The target was a DUF4440 domain-containing protein from Acinetobacter. Its binding site lay mostly on helices, with neighbouring loop and strand residues, and mixed hydrophobic patches with acidic side chains. All structures here were modelled, and each effect on binding was a computational judgement of the predicted interface rather than a measurement.

Target sequence: MNKELIEQFEQSRFQALLDQDYELFKHLCDPDLTYVHSSGKVDNLNQYFEKLQNNYYEYLKIDYKINKVQIFDELVLVYAHFNAELLIQKQPATLNNLILAVLKRNGDELKLLASQPTPIK

Starting design, a 93-residue minibinder: QRTFEILIVFAGQRALFAARPKLRRFREVLAEAAARAGYSVKFLYDFVPPSPGRPPVRIDREENLRRARSPEGRALVEEAVRIARRIFGRLAQ

Backbone model:
Amino acid sequence: MNKELIEQFEQSRFQALLDQDYELFKHLCDPDLTYVHSSGKVDNLNQYFEKLQNNYYEYLKIDYKINKVQIFDELVLVYAHFNAELLIQKQPATLNNLILAVLKRNGDELKLLASQPTPIK
Amino acid sequence: QRTFEILIVFAGQRALFAARPKLRRFREVLAEAAARAGYSVKFLYDFVPPSPGRPPVRIDREENLRRARSPEGRALVEEAVRIARRIFGRLAQ
């Protein structure tokens, strides 16, 4: 497990959102996903997947810069700056967040287990 | 609308990462070919070996078999092979 592999995983999950490949995105998530949105709304995997599938969120552009990673036997913590242009319920919006992403490990396999944003003014 | 389900299986996430730069193109070209044959396409994914606690992805095998026997379905399957070869080259199956 190294930073390059973690970067490739994060790129893959964001590219799946940009490509609207939500089946791939779902497969890159742990079944027990907790996804916290900037609004404070909390989704599990099925709730977030249904919103994506129904175009509640439509990602148009994502800039993701990893600042720090912490690698443990079962988890990886990713600290990143996340910028996005998207539609929320068909309305243009932008996000500018610091993100803690928690990735679950199975050897060199990664799954998104949690995502927690902090909006930046 | 008639849907053809296509299951893409990766030999681990490293295979996904290697394929990622070309995956969107593969999906786009195949979906366009399917649309010309009167199908929409649903792309599904799985990995081998299976992830712990995740059941294998199931496809509608009966419907896919029925469509694969039709002239339109056979043509689409053959086109899918050509598209995969064009985009991924001699990648392992």

The binder's first helix ran along the target's Leu5, Gln8, Phe9 and Ser12 towards Asp19 and Asp21, while its second strand met the target's Glu23, Leu24 and His27. Each round made a replacement in the baseline, the best design up to that point.

In round 1, Tyr45→Trp kept predicted affinity at about the baseline level. Like tyrosine, this second-strand tryptophan hydrogen-bonded to the target's Asp21 and packed against Glu23 and Leu24, adding packing on His27. Binder Arg24 lost its salt bridge to target Asp19. Another aromatic hydrogen-bond donor seemed an adequate substitute, but it was not carried forward.

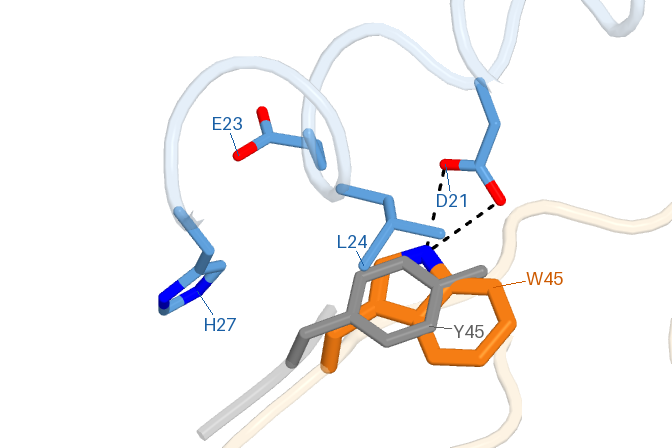
Tyr45→Trp beside target Asp21, Glu23, Leu24 and His27, with the old side chain gray, the new one orange and target residues blue. Dashes in these pictures mark polar contacts in a single prediction; the text goes by what most predictions agree on, which may be fewer bonds.

Round 2 tested Phe17→Pro, which was computed to reduce affinity. The first-helix phenylalanine had rested on the target's Leu5, Gln8, Phe9 and Ser12. Proline made no lasting contact, and the binder adopted a different pose, plausibly because proline both removed the ring and disturbed the helix.

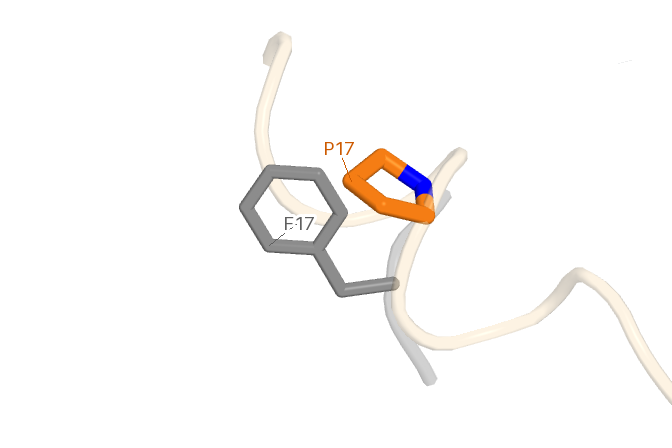
Phe17→Pro, with the old binder laid onto the new pose.

Introducing Val57→Asn in round 3 left predicted affinity essentially unchanged. This loop valine had only grazed the target's His27, whereas asparagine hydrogen-bonded to it, and binder Arg54 gained a bond to the backbone of target Lys26. Such bonds may do little more than replace those to water. Valine stayed.

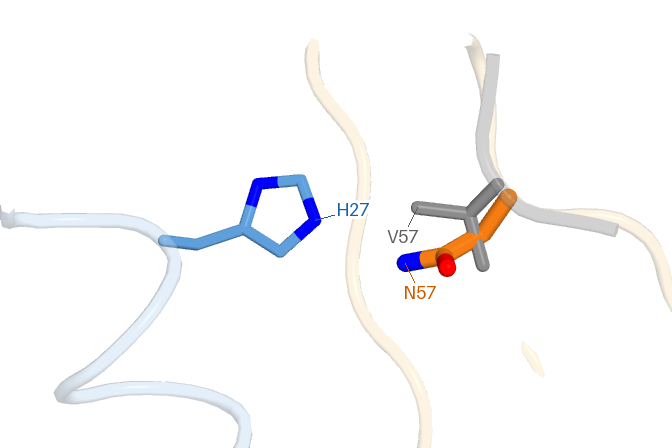
Val57→Asn beside target His27.

With Phe17→Tyr in round 4, modelled binding went up, and this design became the baseline. The ring still packed on the target's Leu5, Gln8 and Phe9, though no longer steadily on Ser12, and binder Arg20 gained a hydrogen bond to target Gln8. A hydroxyl may suit this partly polar patch, although it showed no hydrogen bond of its own to the target.

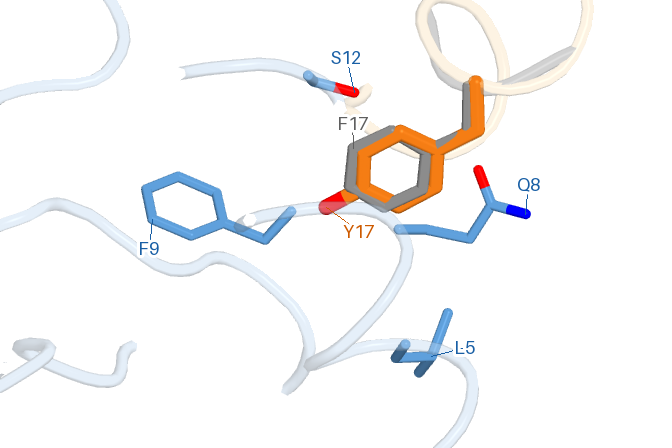
Phe17→Tyr among target Leu5, Gln8, Phe9 and Ser12.

Round 5's replacement, Arg20→Glu, was predicted to weaken binding. The first-helix arginine had hydrogen-bonded to the target's Gln8, Gln11 and Ser12. Glutamate held only Ser12, and binder Tyr17 slipped off target Leu5. A negative charge was probably unwelcome against this acidic face.

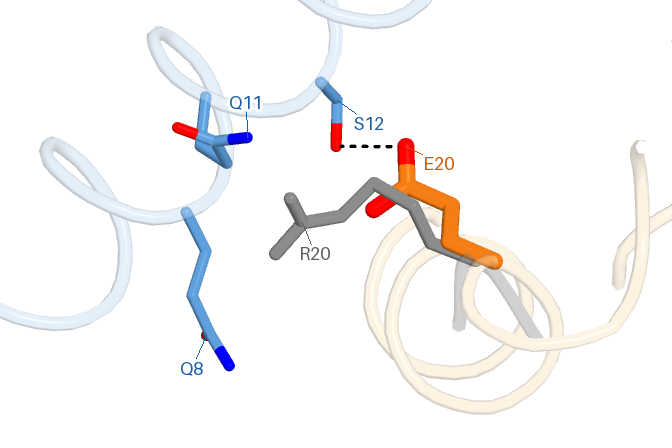
Arg20→Glu near target Gln8, Gln11 and Ser12.

Against the same baseline, Lys22→Gln in round 6 held predicted affinity about level. Neither side chain at this first-helix position made steady contact with the target, so the charge there apparently mattered little. Lysine was retained.

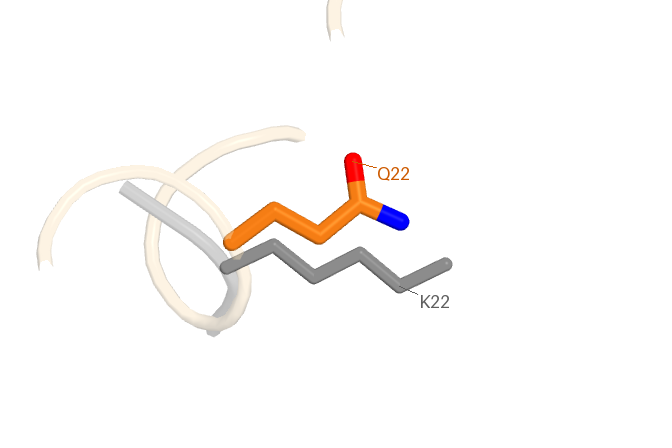
Lys22→Gln, with no target residue near enough to draw.

In round 7, Phe4→Leu was computed to enhance affinity greatly, and it joined Tyr17 in the baseline. Neither residue at this first-strand position touched the target steadily. Elsewhere, binder Phe47 gained packing on the target's Leu24 and His27, while binder Ser51 and Arg54 lost contacts with target Glu109 and His27, respectively. The smaller side chain may have let the fold settle differently, but the contacts did not explain so large a gain.

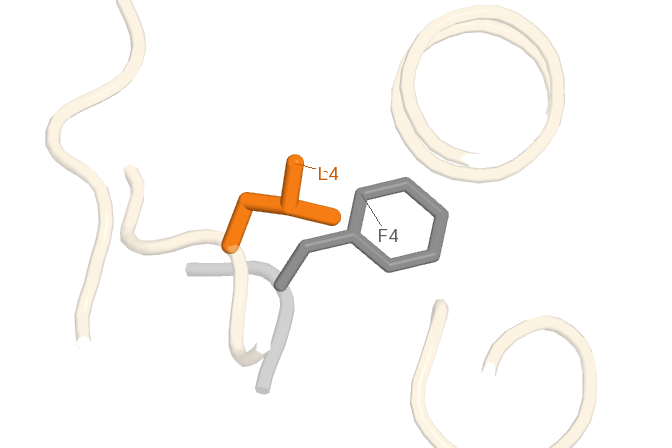
Phe4→Leu, with no target residue close enough to show.

Introducing Tyr45→Phe in round 8 sharply decreased predicted affinity. The ring still lay on the target's Asp21, Glu23 and Leu24, and the backbone bond to His27 survived, but the hydrogen bond to Asp21 and the packing on His27 disappeared. Since only the hydroxyl had been removed, its bond to the carboxylate was probably important.

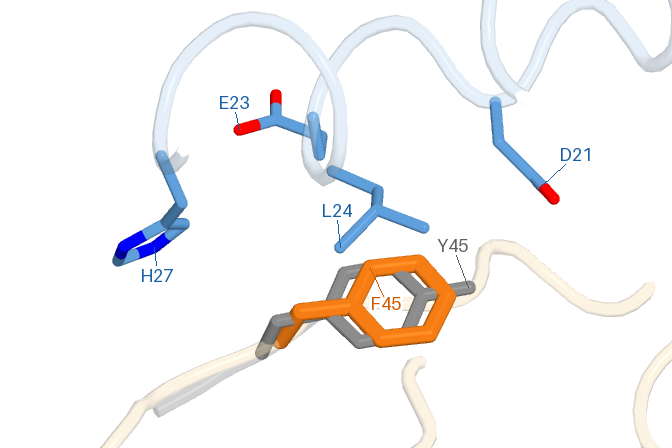
Tyr45→Phe beside target Asp21, Glu23, Leu24 and His27.

When round 9 applied Tyr17→Leu, modelled binding fell steeply. The baseline tyrosine covered the target's Leu5, Gln8, Phe9 and Ser12, while leucine reached only Gln8. Binder Tyr45 and Phe47 also lost some packing. Hydrophobicity alone seemed insufficient without the reach and flat face of a ring.

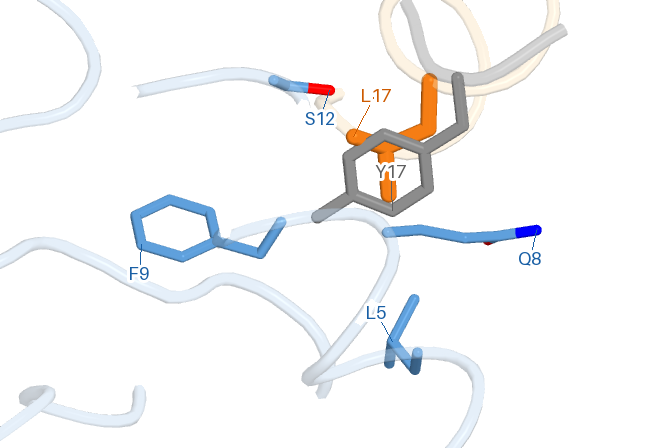
Tyr17→Leu among target Leu5, Gln8, Phe9 and Ser12.

Round 10's Tyr45→Asn was classed as strongly affinity-reducing in the prediction. Asparagine kept the hydrogen bonds to the target's Asp21 and His27, but packed only on Leu24. Together with the phenylalanine result, this suggested that the position needed both a donor and a broad ring.

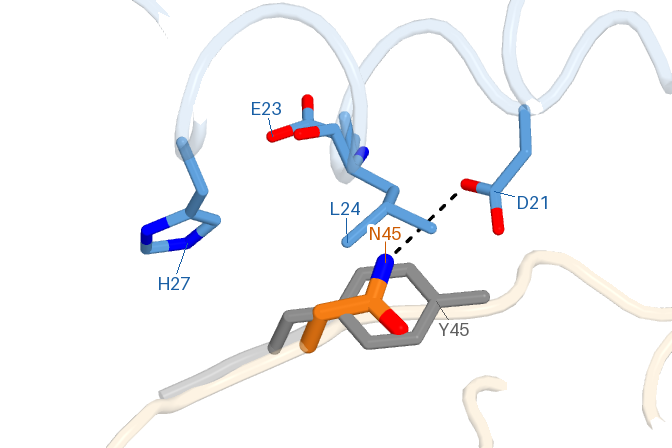
Tyr45→Asn near target Asp21, Glu23, Leu24 and His27.

Relative to the baseline, Tyr17→Glu in round 11 lowered predicted affinity. Glutamate touched the target's Gln8 and hydrogen-bonded to Ser12 but left Leu5 and Phe9 uncovered. The new polar bond apparently could not make up for the lost hydrophobic packing.

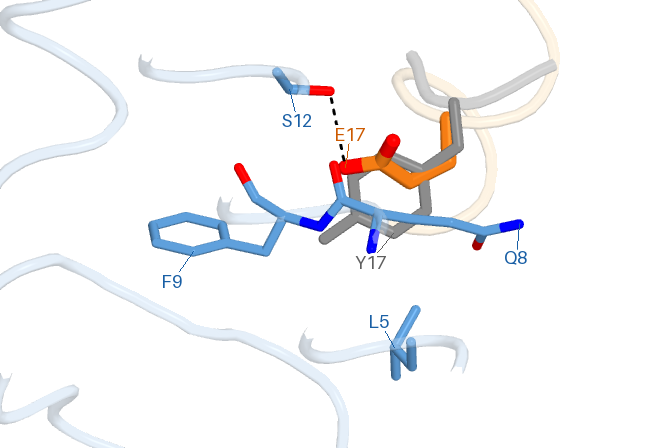
Tyr17→Glu near target Leu5, Gln8, Phe9 and Ser12.

Round 12 tested Arg14→Ala, which was computed to be roughly neutral for affinity. The first-helix arginine had packed on the target's Leu5 and formed a salt bridge with Asp108, and alanine did neither. Those contacts therefore looked dispensable, although arginine remained in the baseline.

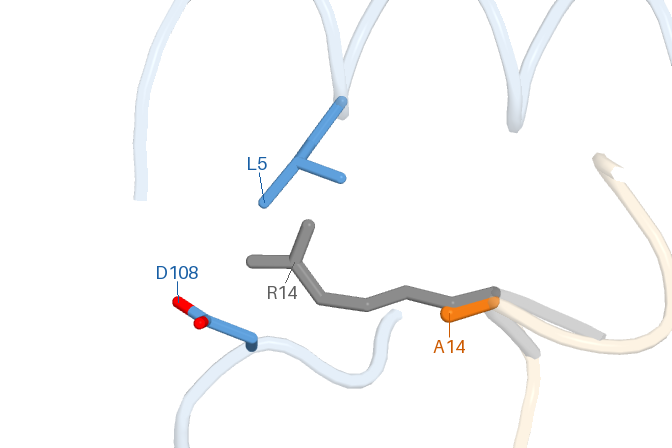
Arg14→Ala near target Leu5 and Asp108.

Introducing Tyr17→Trp in round 13 greatly decreased predicted affinity. Tryptophan kept the packing on the target's Gln8 and Phe9 but lost Leu5 and Ser12. The bulkier double ring probably could not sit as tyrosine did, so shape seemed to matter as well as aromaticity.

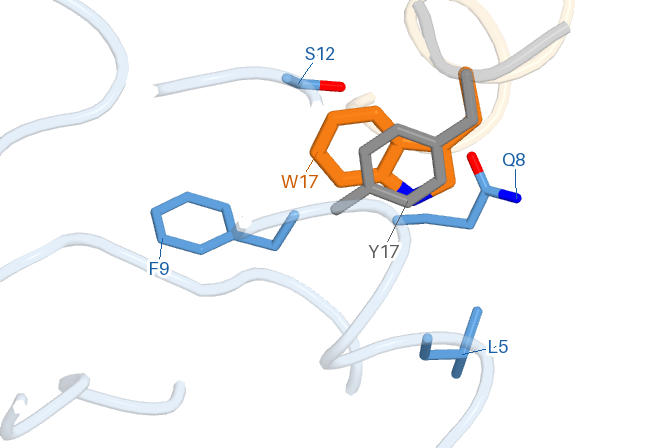
Tyr17→Trp among target Leu5, Gln8, Phe9 and Ser12.

With Leu23→Lys in round 14, modelled binding went down. The first-helix leucine had only brushed the target's Asp21 and Leu24, whereas lysine formed a salt bridge with Asp21 and packed on Leu24. These gains did not explain the decline. Possible costs were partly burying a charge or crowding an aspartate already engaged by binder Arg27 and Tyr45.

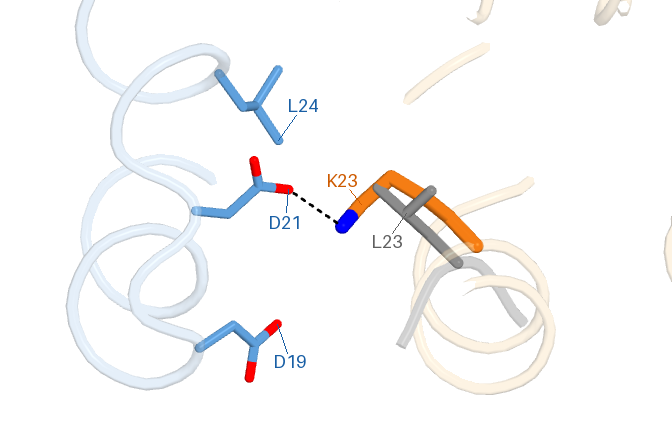
Leu23→Lys beside target Asp19, Asp21 and Leu24.

Round 15's replacement, Arg20→Gln, was predicted to be about neutral. Glutamine gave up arginine's hydrogen bonds to the target's Gln8 and Gln11, but bonded to Ser12 and packed on Gln15. Arginine stayed, though its charge and wider network appeared unnecessary.

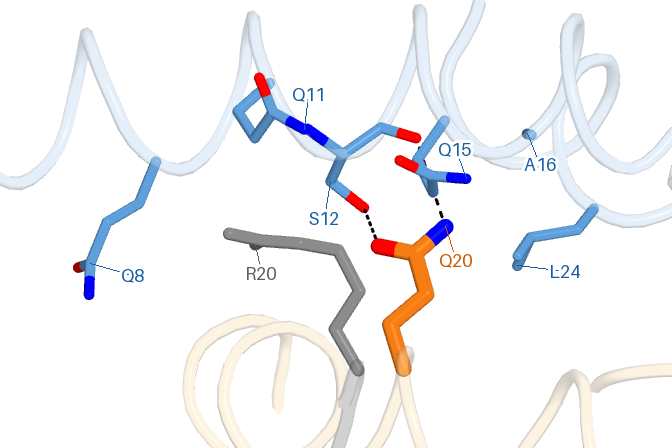
Arg20→Gln near target Gln8, Gln11, Ser12 and Gln15.

In round 16, Arg20→Ile kept predicted affinity near the baseline and was not adopted. Isoleucine made none of arginine's hydrogen bonds and simply packed on the target's Gln15. This suggested that glutamate's earlier penalty came from its charge more than from lost bonds.

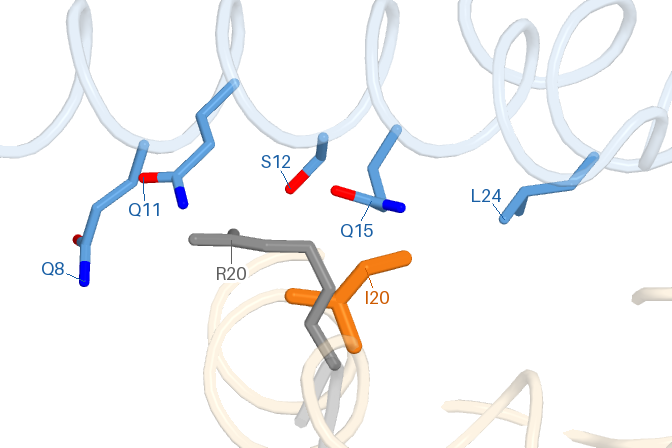
Arg20→Ile near target Gln8, Gln11, Ser12 and Gln15.

For Tyr45→Arg in round 17, the computed effect was a large loss of affinity. Arginine formed a salt bridge with the target's Asp21 and still touched Leu24 and His27, but lost tyrosine's packing on Asp21 and Glu23. A flexible charged chain seemed a poor stand-in for a rigid ring carrying a donor.

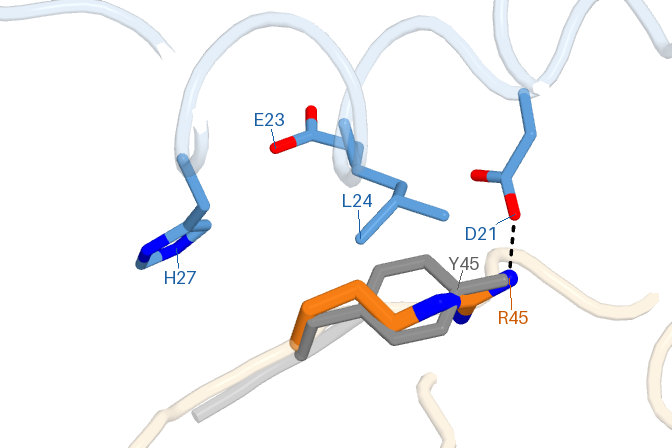
Tyr45→Arg beside target Asp21, Glu23, Leu24 and His27.

Introducing Arg14→Lys in round 18 left predicted affinity much as it was, and the baseline stood. Lysine preserved both the packing on the target's Leu5 and the salt bridge with Asp108, an unsurprising result where even alanine had been tolerated.

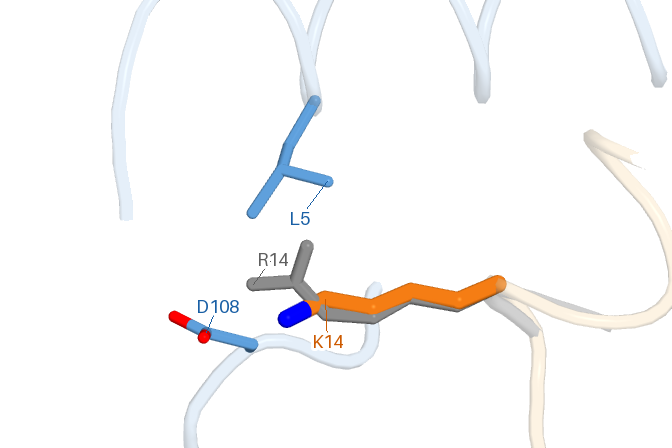
Arg14→Lys near target Leu5 and Asp108.

When round 19 applied Arg20→Met, modelled binding stayed about flat. Methionine traded arginine's hydrogen bonds to the target's Gln8, Gln11 and Ser12 for packing on Gln15 and Leu24. As with glutamine and isoleucine, binder Leu44 lost contact with target Glu23. An uncharged side chain again seemed acceptable, and arginine was kept.

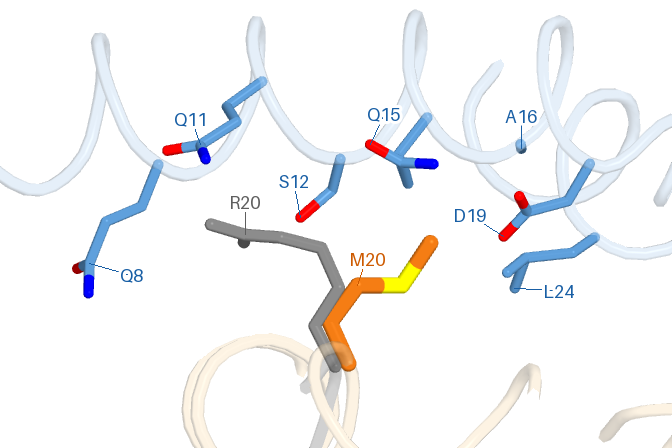
Arg20→Met near target Gln8, Ser12, Gln15 and Leu24.

The best design was the baseline set in round 7, carrying Phe17→Tyr and Phe4→Leu. It was predicted to bind far better than the start, with a confidently modelled interface.

Final design: QRTLEILIVFAGQRALYAARPKLRRFREVLAEAAARAGYSVKFLYDFVPPSPGRPPVRIDREENLRRARSPEGRALVEEAVRIARRIFGRLAQ

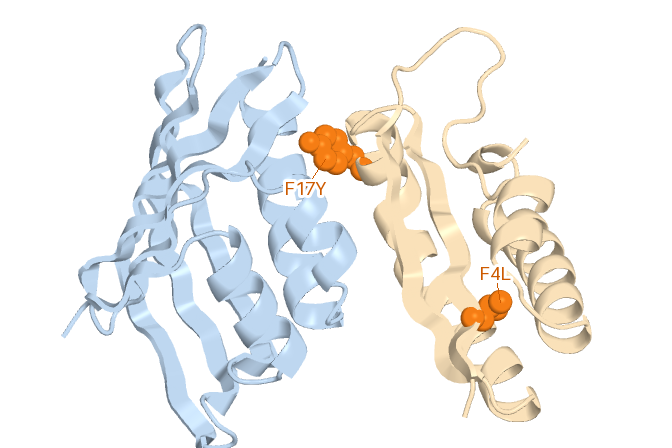
The final complex, with the target pale blue, the binder pale orange and the side chains that differ from the start as orange spheres.

The predictions favored a binder built around two aromatic anchors. At binder position 17, tyrosine did best over the target's Leu5, Gln8, Phe9 and Ser12, with phenylalanine next, while leucine, tryptophan, glutamate and proline all lost ground. Position 45 called for a ring that could pack across the target's Glu23, Leu24 and His27 while donating a hydrogen bond to Asp21. Tyrosine did this, as did tryptophan in the starting design, but phenylalanine, asparagine and arginine were heavily penalized. Away from the interface, leucine was much preferred to phenylalanine at position 4.

Binder Gln13, Leu16, Arg24, Arg27, Leu44 and Phe47 supplied further contacts but were never varied. Positions 14, 22 and 57 tolerated the replacements tried, and position 20 accepted positive, polar or hydrophobic side chains. The predictions argued against glutamate at 20, lysine at 23, and giving up either anchor's packing for an extra hydrogen bond or salt bridge.